The target is a thioredoxin-like fold domain-containing protein from Hydrogenophilales bacteria. The binding site lies toward its C-terminal end, on a helical stretch and the loops beside it, and the binder is a nanobody.

Target sequence: MPPVRNLHKDGVAARAIHGAILLVLVEKGCVYCQHALDDFLIPMSRNRDYRRRLVMRRLKVSGKTNITDFDGRLVPAKTIAGRYGQQIVPAVVLLDSQGRLLGEPLVGLTTPEYYGLYLDQAIDAAVAKVRGQTPPP

Starting nanobody: QVQLQESGGGLVQAGGSLRLSCAASGSTVSGMGAGWYRQAPGKQREFVAISLLGYTKYAGSVKGRFTISRDNAKNTVYLQMNSLEPEDTAVYYCNVQTQRDEYWGQGTQVTVSA

Predicted starting complex, target first:
């Protein structure tokens, strides 16, 4: 699962597939972040069904490399994390091509059985909004 | 705070059916993850079935035999158990889970006789 480097390009890529951006906020030494990545998000990022609907990126909140924002400006990682109000990691946000939230962020890690359902619900609802479709129930 | 009360357990012969109910009170659970776990004597509690807004997942041992459903007007979660086997004998627990909170019922006994 690639680290975020350029959200402007990620926005262009998401528009090209009529899809959303999935951004996972993580931190160094976060055990729950590693579980969310290893058991769910990394396998999903390798799956064709998700890749045709999502541009998936990880953001290390304390990362020192500046990131190209949706408007083309270089900003620190903490600026992007602060925009979505997330102080607890792991956090998953679903964004449109302009960086607007497509639903409530998925904050924290539930039990494995539920986490996958919450992820799929959030993804399906976000993609439906981008495509002008009725969200699944 | 959500309170959960299971009902519908009992004794049934192998091959029979039961329907478990989980009545929720305190808050509406229709937008929350909800489902069923079970614990047989001397064993760890195991996942049975869960649902969220029409999405479902089943344990492999019950898939095709058990069906989870909801009645949102009654704030109730159901487990339809068909083709019951003695190995299904356990205490069945209703569970509701959000990102931060987890709620359990007290359990209902299901006993499947040979």
């Amino acid at each position: 699962m690639p680290p975020v480097r350029n959200l402007h390009k990620d926005g262009v890529a998401a528009r090209a597939i009529h899809g959303a951006i999935l951004l996972v906020l993580v931190e160094k030494g976060c055990v729950y972040c590693q579980h969310a990545l290893d058991d769910f998000l990394i396998p999903m990022s390798r799956n064709r069904d998700y890749r045709r609907r999502l541009v998936m990126r990880r953001l290390k909140v304390s990362g020192k490399t500046n990131i190209t924002d949706f408007d083309g400006r270089l900003v620190p990682a903490k600026t992007i994390a602060g925009r979505y109000g997330q102080q607890i990691v792991p956090a998953v946000v679903l964004l449109d091509s302009q960086g607007r939230l497509l639903g409530e962020p998925l904050v924290g890690l539930t039990t494995p059985e539920y986490y996958g359902l919450y992820l799929d619900q959030a993804i399906d609802a976000a993609v439906a909004k981008v495509r002008g479709q009725t969200p699944p129930p | 705070q959500v309170q959960l009360q299971e009902s519908g357990g009992g004794l049934v012969q192998a091959g029979g059916s039961l329907r478990l109910s989980c009545a929720a009170s305190g808050s509406t659970v229709s937008g929350m993850g909800a489902g069923w776990y079970r614990q047989a004597p001397g064993k760890q509690r195991e996942f049975v079935a869960i649902s969220l807004l029409g999405y479902t997942k089943y344990a492999g041992s019950v898939k095709g035999r058990f069906t989870i459903s909801r009645d949102n007007a009654k704030n109730t979660v159901y487990l339809q158990m068909n083709s019951l086997e003695p190995e299904d004998t356990a205490v069945y627990y209703c569970n509701v889970q959000t990102q931060r909170d987890e709620y359990w019922g007290q359990g209902t006994q299901v006993t499947v006789s040979a």

The helical part of the target site mixes tyrosines and a leucine (Y114, Y115, L117, Y118) with acidic and polar residues (E113, D120, Q121, D124). The loops add L106 through T111, along with P136 and P137. Numbering runs sequentially along each chain, without an antibody scheme. Every residue named here below 100 is the nanobody's, and every one above 100 is the target's.

All the structures and binding effects come from computation, not experiment. Each trial mutates the baseline, meaning the best design so far, and is compared with it.

Q: The nanobody's I50, in CDR2, rests against target residues E113, Y114 and L117. What does I50K do?

A: Predicted affinity falls sharply, and the starting design remains the baseline. The variant has no reliably modelled pose. Lysine might seem a natural partner for E113, but burying a long, charged side chain beside Y114 and L117 probably costs more than that pairing could repay.

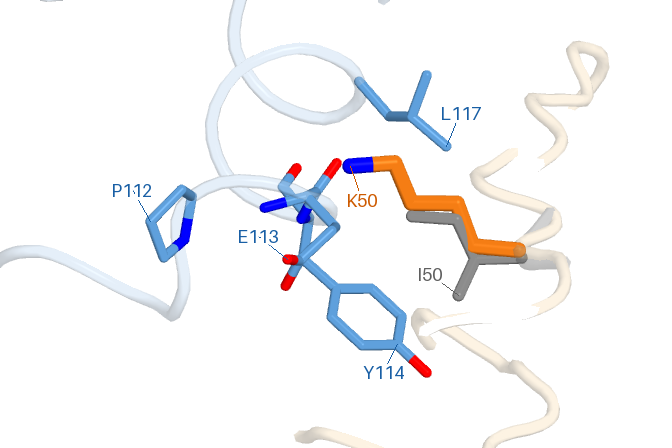
I50K laid onto the earlier design's pose, with the old side chain in gray, the new one in orange and target residues P112, E113, Y114 and L117 in blue. Here and below, any dashes link polar atoms that lie close in one sampled model; the text goes by what most predictions agree on, which may be fewer bonds.

Q: In CDR3, N95 lies against the target's Y114 and hydrogen-bonds to it through both backbone and side chain. How does N95H fare?

A: It is predicted to bind worse, so N95 stays. Histidine still touches Y114 and hydrogen-bonds to it, but the backbone bond is gone. Nearby, Q97 and Q99 lose their bonds to the target backbone at T111 and V107, respectively, which suggests that the larger ring nudges CDR3 out of position.

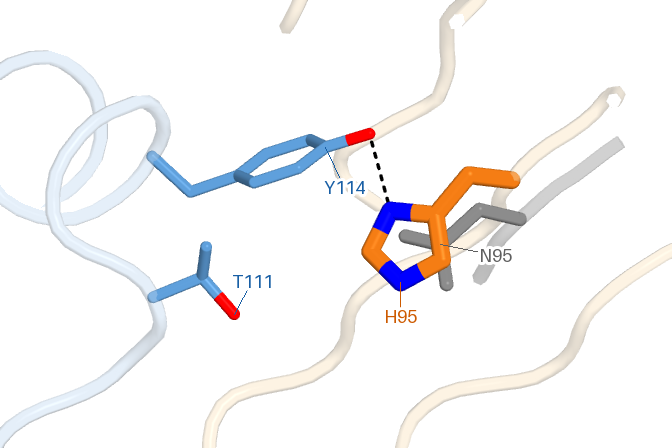
N95H with target residues T111 and Y114.

Q: L53 in CDR2 contacts the target's Q121 and P137. What follows from L53I?

A: Computed binding goes down steeply, and the mutation is dropped. The complex is too uncertain for contacts to explain why. Isoleucine is the same size as leucine but branches closer to the backbone, which may restrict the shape of the loop.

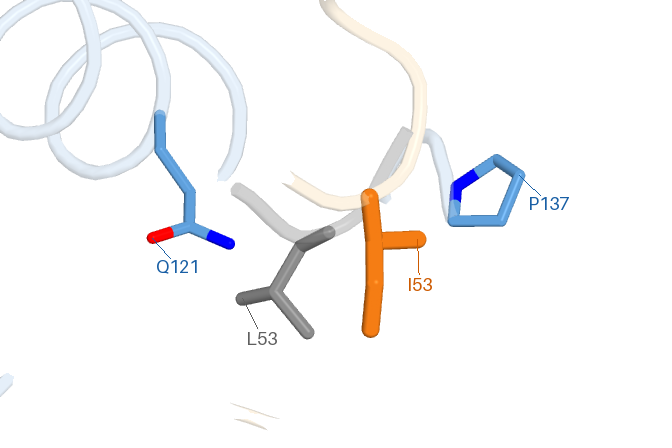
L53I beside the target's Q121 and P137.

Q: L53W replaces the same leucine, next to Q121 and P137, with a broad aromatic ring. What happens?

A: This variant is a much poorer predicted binder and is also set aside. No dependable pose emerges, though one plausible reading is that this edge of the site has too little room for tryptophan.

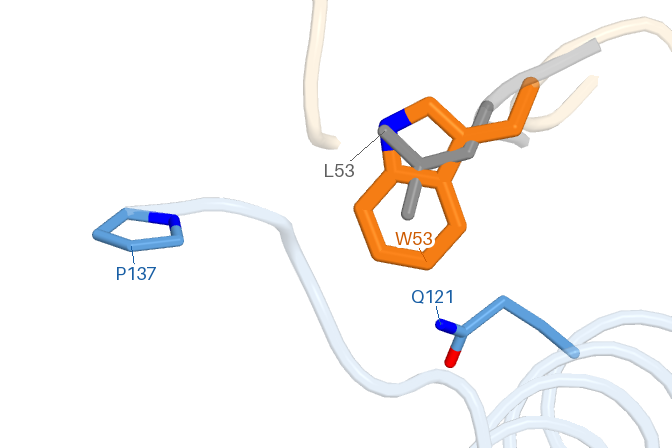
L53W with target residues Q121 and P137.

Q: The neighboring CDR2 residue, L52, sits on the target helix against L117, Y118 and Q121. What is the effect of L52H?

A: It is predicted to weaken binding greatly, so leucine stays. Histidine's contacts cannot be assigned with confidence. A flat, polar ring is probably a poor substitute on the largely hydrophobic surface formed by L117 and Y118.

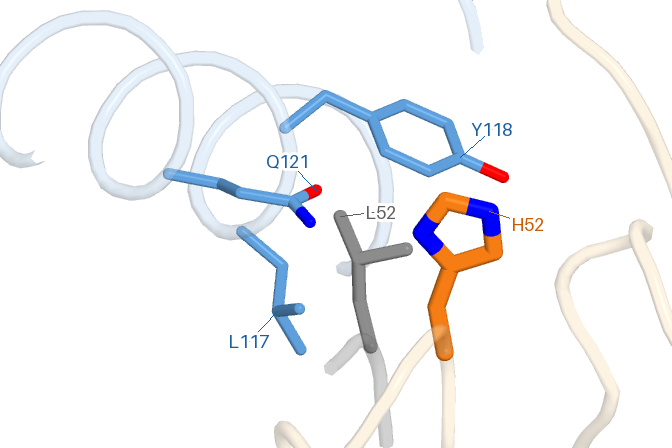
L52H and the target's L117, Y118 and Q121.

Q: I50G removes the nanobody side chain that meets E113, Y114 and L117. How does the design respond?

A: Computed binding goes down, and the baseline is unchanged. Glycine only grazes L117 and no longer reaches E113 or Y114. The likely cost is a gap where isoleucine supplies hydrophobic packing.

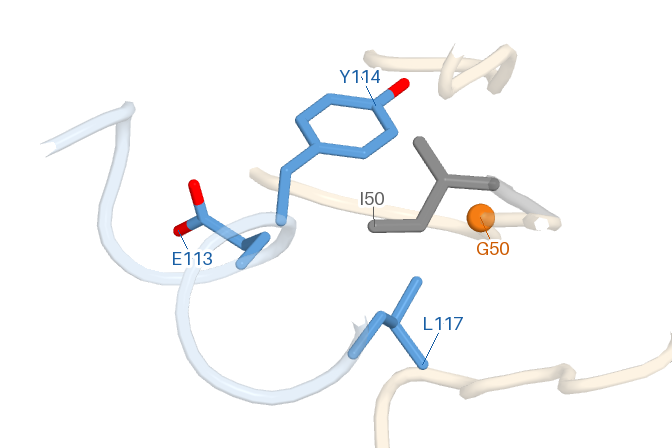
I50G with target residues E113, Y114 and L117.

Q: Q99 in CDR3 leans on the target's L106 and hydrogen-bonds to the backbone of V107. What comes of Q99V?

A: Predicted affinity falls, and valine is not kept. The binding pose becomes uncertain. Valine has no side-chain group to make glutamine's hydrogen bond, and it may be too short to compensate by packing against the target loop.

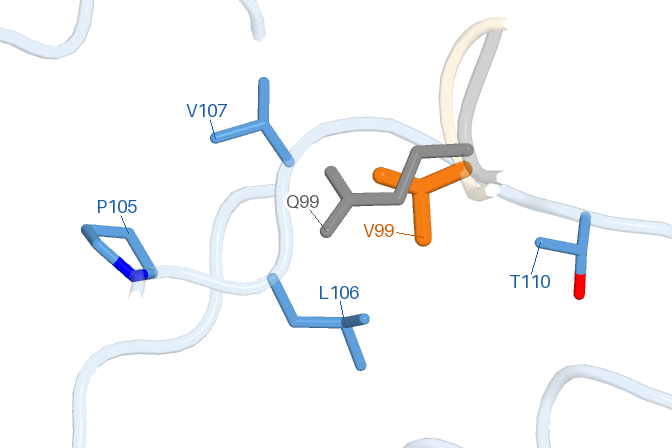
Q99V near the target's P105, L106, V107 and T110.

Q: What if that glutamine, with its hold on L106 and V107, becomes leucine in Q99L?

A: Computed binding stays about the same, so the baseline keeps Q99. Leucine gives up the V107 hydrogen bond but touches L106, T110, Y115 and Y118, while the nanobody's Q97 gains contact with T110. The wider packing appears to offset the lost bond.

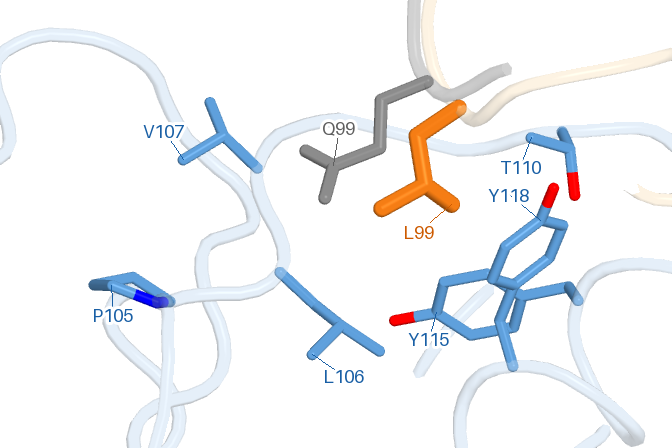
Q99L among target residues P105, L106, V107, T110, Y115 and Y118.

Q: N95I puts a hydrophobic side chain where asparagine touches and hydrogen-bonds to the target's Y114. What is the result?

A: The variant is predicted to bind far worse and is discarded. It yields no trustworthy pose. Isoleucine cannot form a side-chain hydrogen bond, and together with the histidine result, this suggests that the position needs both polarity and a compact shape.

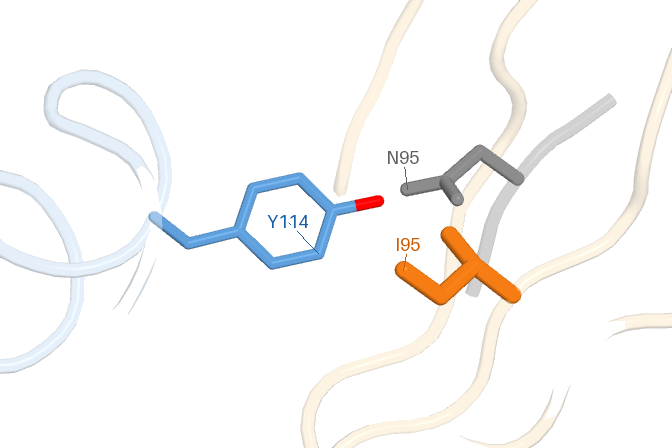
N95I next to the target's Y114.

Q: I50V trims one carbon from the isoleucine facing E113, Y114 and L117. Where does that leave the design?

A: Predicted affinity rises, and I50V enters the baseline. Valine keeps the same target partners, while the nanobody's framework residue Y37 and CDR2 residue K57 now pack against E113. A slightly smaller hydrophobic group may let the surfaces settle closer without leaving the gap that glycine would.

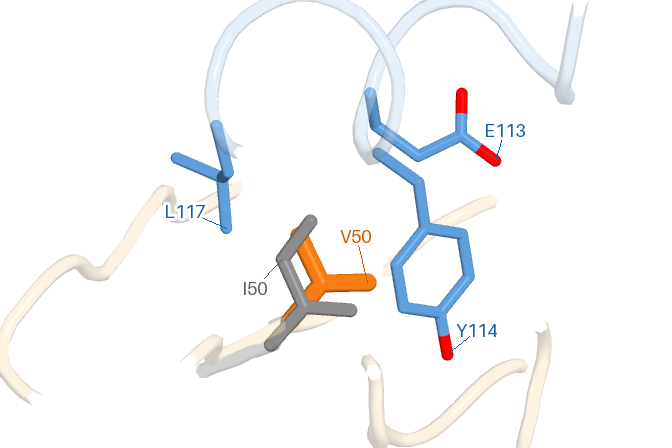
I50V with the target's E113, Y114 and L117.

Q: In this baseline, Y55 of CDR2 lies across target residues L117, D120, Q121 and D124, and hydrogen-bonds to D124. What happens when Y55F removes its hydroxyl?

A: Computed binding goes down a long way, and tyrosine is retained. Phenylalanine still touches D120, Q121 and D124 but loses the hydrogen bond and the L117 contact. Elsewhere, L52 parts from Q121 and K57 from E113. The hydroxyl probably helps anchor CDR2 along the helix.

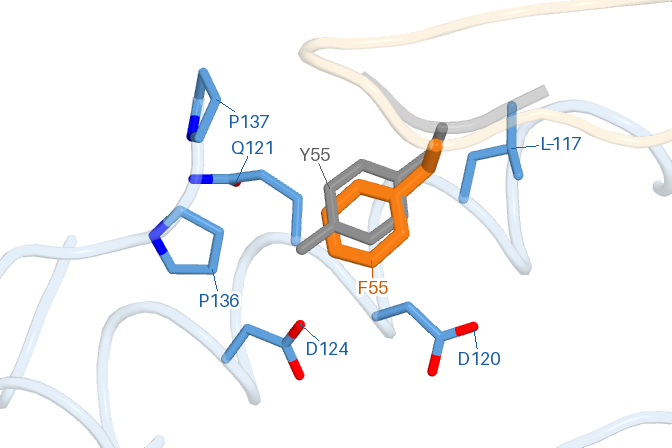
Y55F with target residues L117, D120, Q121, D124, P136 and P137.

Q: The nanobody's L53 now rests only on the target's Q121. What does L53G do?

A: It is predicted to strengthen binding, and L53G joins I50V in the baseline. Glycine merely brushes P137, and V50 loses its contact with L117, so the side-chain contacts do not explain the gain. Since isoleucine and tryptophan both fare badly here, the loop may benefit from less bulk and more backbone freedom.

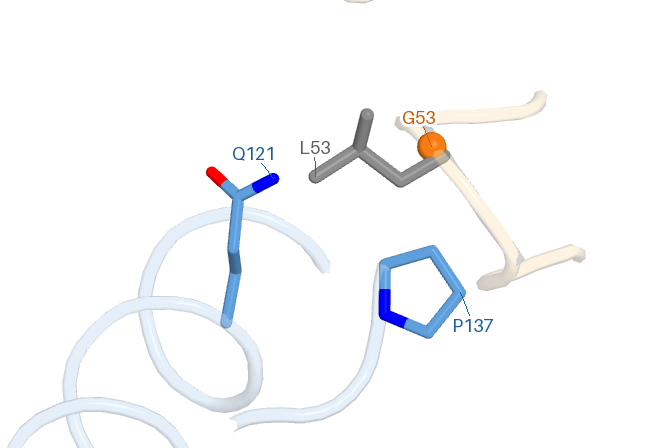
L53G alongside the target's Q121 and P137.

Q: Q99 in CDR3 currently touches the target's L106, V107 and T110. How does Q99F compare?

A: The variant is a better predicted binder, so Q99F is carried forward with I50V and L53G. The ring contacts L106, G108, L109 and T110 in the target loop, and Y115 and Y118 in the helix. It seems to fill the space between them, which fits a trend with hydrophobic size: valine loses ground and leucine breaks even, although both are judged against the starting design.

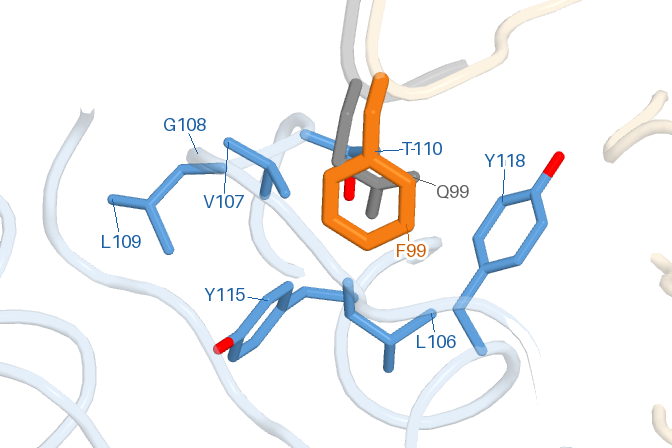
Q99F among the target's L106, V107, G108, L109, T110, Y115 and Y118.

Q: The nanobody's Y55 still spans L117, D120, Q121 and D124 and bonds to D124. What does Y55F do in this updated baseline?

A: Predicted affinity falls, though less steeply than before, and Y55 stays. This time phenylalanine holds on to L117, D120 and Q121 but loses D124 altogether. The hydrogen bond disappears in both backgrounds, making its loss the likeliest cause.

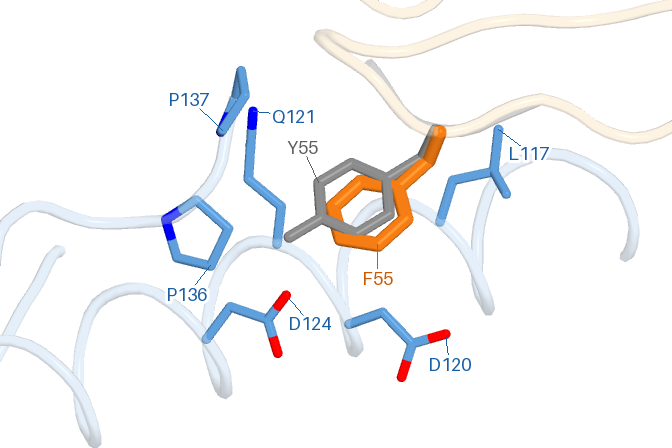
Y55F in the updated baseline, with target residues L117, D120, Q121 and D124.

Q: G33 in CDR1 hydrogen-bonds through its backbone to the target's Y118. What happens when G33L adds a side chain?

A: The design is predicted to bind much worse, so glycine remains. The nanobody can no longer be placed reliably on the target. A backbone bond requires a close approach, which leucine may block either directly or by reshaping CDR1.

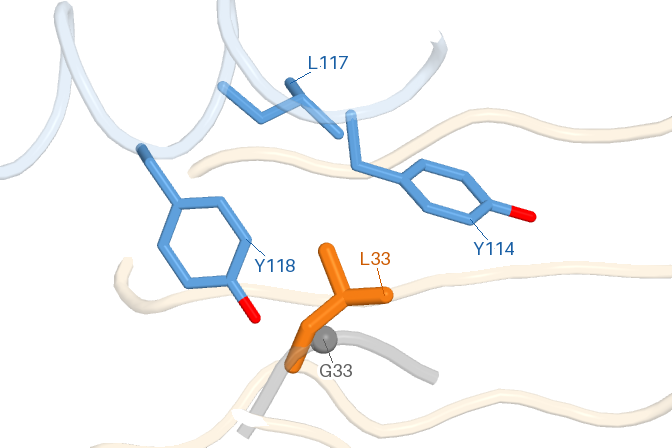
G33L near target residues Y114, L117 and Y118.

Q: L52Y puts tyrosine where the CDR2 leucine meets the target's L117, Y118 and Q121. How does it fare?

A: Predicted affinity falls heavily, and the mutation is rejected. There is no convincing pose to inspect. An aromatic ring could in principle stack with Y118, but the tyrosine and histidine results both suggest that rigid rings fit this spot poorly.

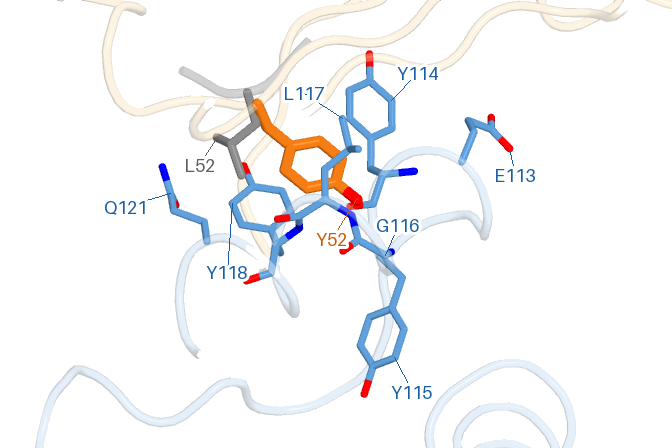
L52Y laid onto the earlier design's pose, with target residues E113 through Y118 and Q121.

Q: K57 in CDR2 lies against the target's E113. What is the effect of K57G?

A: Predicted affinity is essentially unchanged, and the baseline keeps its lysine. Glycine makes no consistent contact with the target. Despite the opposite charges of K57 and E113, their contact appears to contribute little.

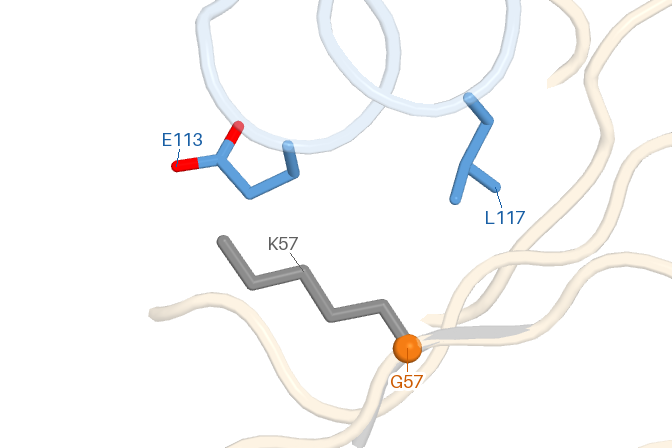
K57G with the target's E113 and L117.

Q: L52Q trades the leucine on L117, Y118 and Q121 for a flexible, polar side chain. What follows?

A: It is predicted to weaken binding, so L52 stays. Glutamine reaches L117 and Y118 but not Q121, and a backbone-to-backbone hydrogen bond between the nanobody's G54 and the target's P137 is lost. Glutamine may adapt more easily than either ring while still matching this hydrophobic patch less well than leucine.

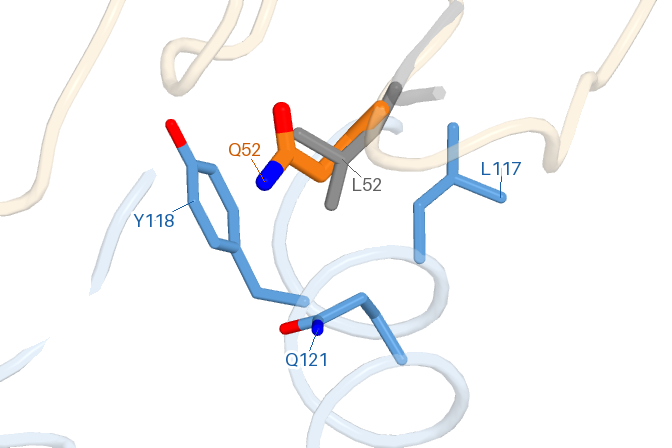
L52Q beside target residues L117, Y118 and Q121.

The best design overall is I50V/L53G/Q99F, which is predicted to bind far better than the starting nanobody and has a confidently modelled interface.

Final sequence: QVQLQESGGGLVQAGGSLRLSCAASGSTVSGMGAGWYRQAPGKQREFVAVSLGGYTKYAGSVKGRFTISRDNAKNTVYLQMNSLEPEDTAVYYCNVQTFRDEYWGQGTQVTVSA

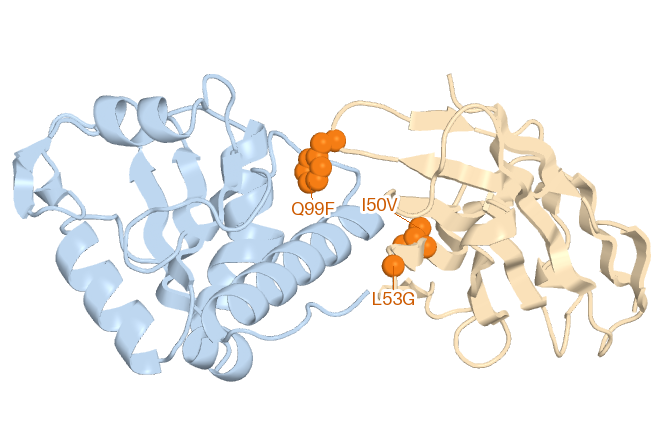
The whole final complex, with the target in pale blue, the nanobody in pale orange and the side chains that differ from the start as orange spheres.

The predictions favor a binder that combines closely fitted hydrophobic side chains with well-placed hydrogen bonds. Of the residues tried, valine best suits nanobody position 50, against the target's E113 and Y114, and leucine suits position 52, over L117, Y118 and Q121. Position 99 favors the larger ring of phenylalanine, which reaches both the target loop and the helix.

On the polar side, the predictions favor tyrosine at 55 for its bond to the target's D124, and asparagine at 95 for its bonds to Y114. Glycine is preferred at 33, where the backbone meets Y118, and at 53, next to the backbone link between G54 and P137. The nanobody's G35, Y37, F47 and Q97 also support the modelled interface around T111, E113, Y114 and Y118, though no trial tests them, while the K57 side chain appears dispensable.

The changes to avoid, by these predictions, are lysine or glycine at 50, rings or polar groups at 52, bulk at 33 or 53, loss of the hydroxyl at 55, a larger or nonpolar residue at 95, and a side chain as short as valine at 99.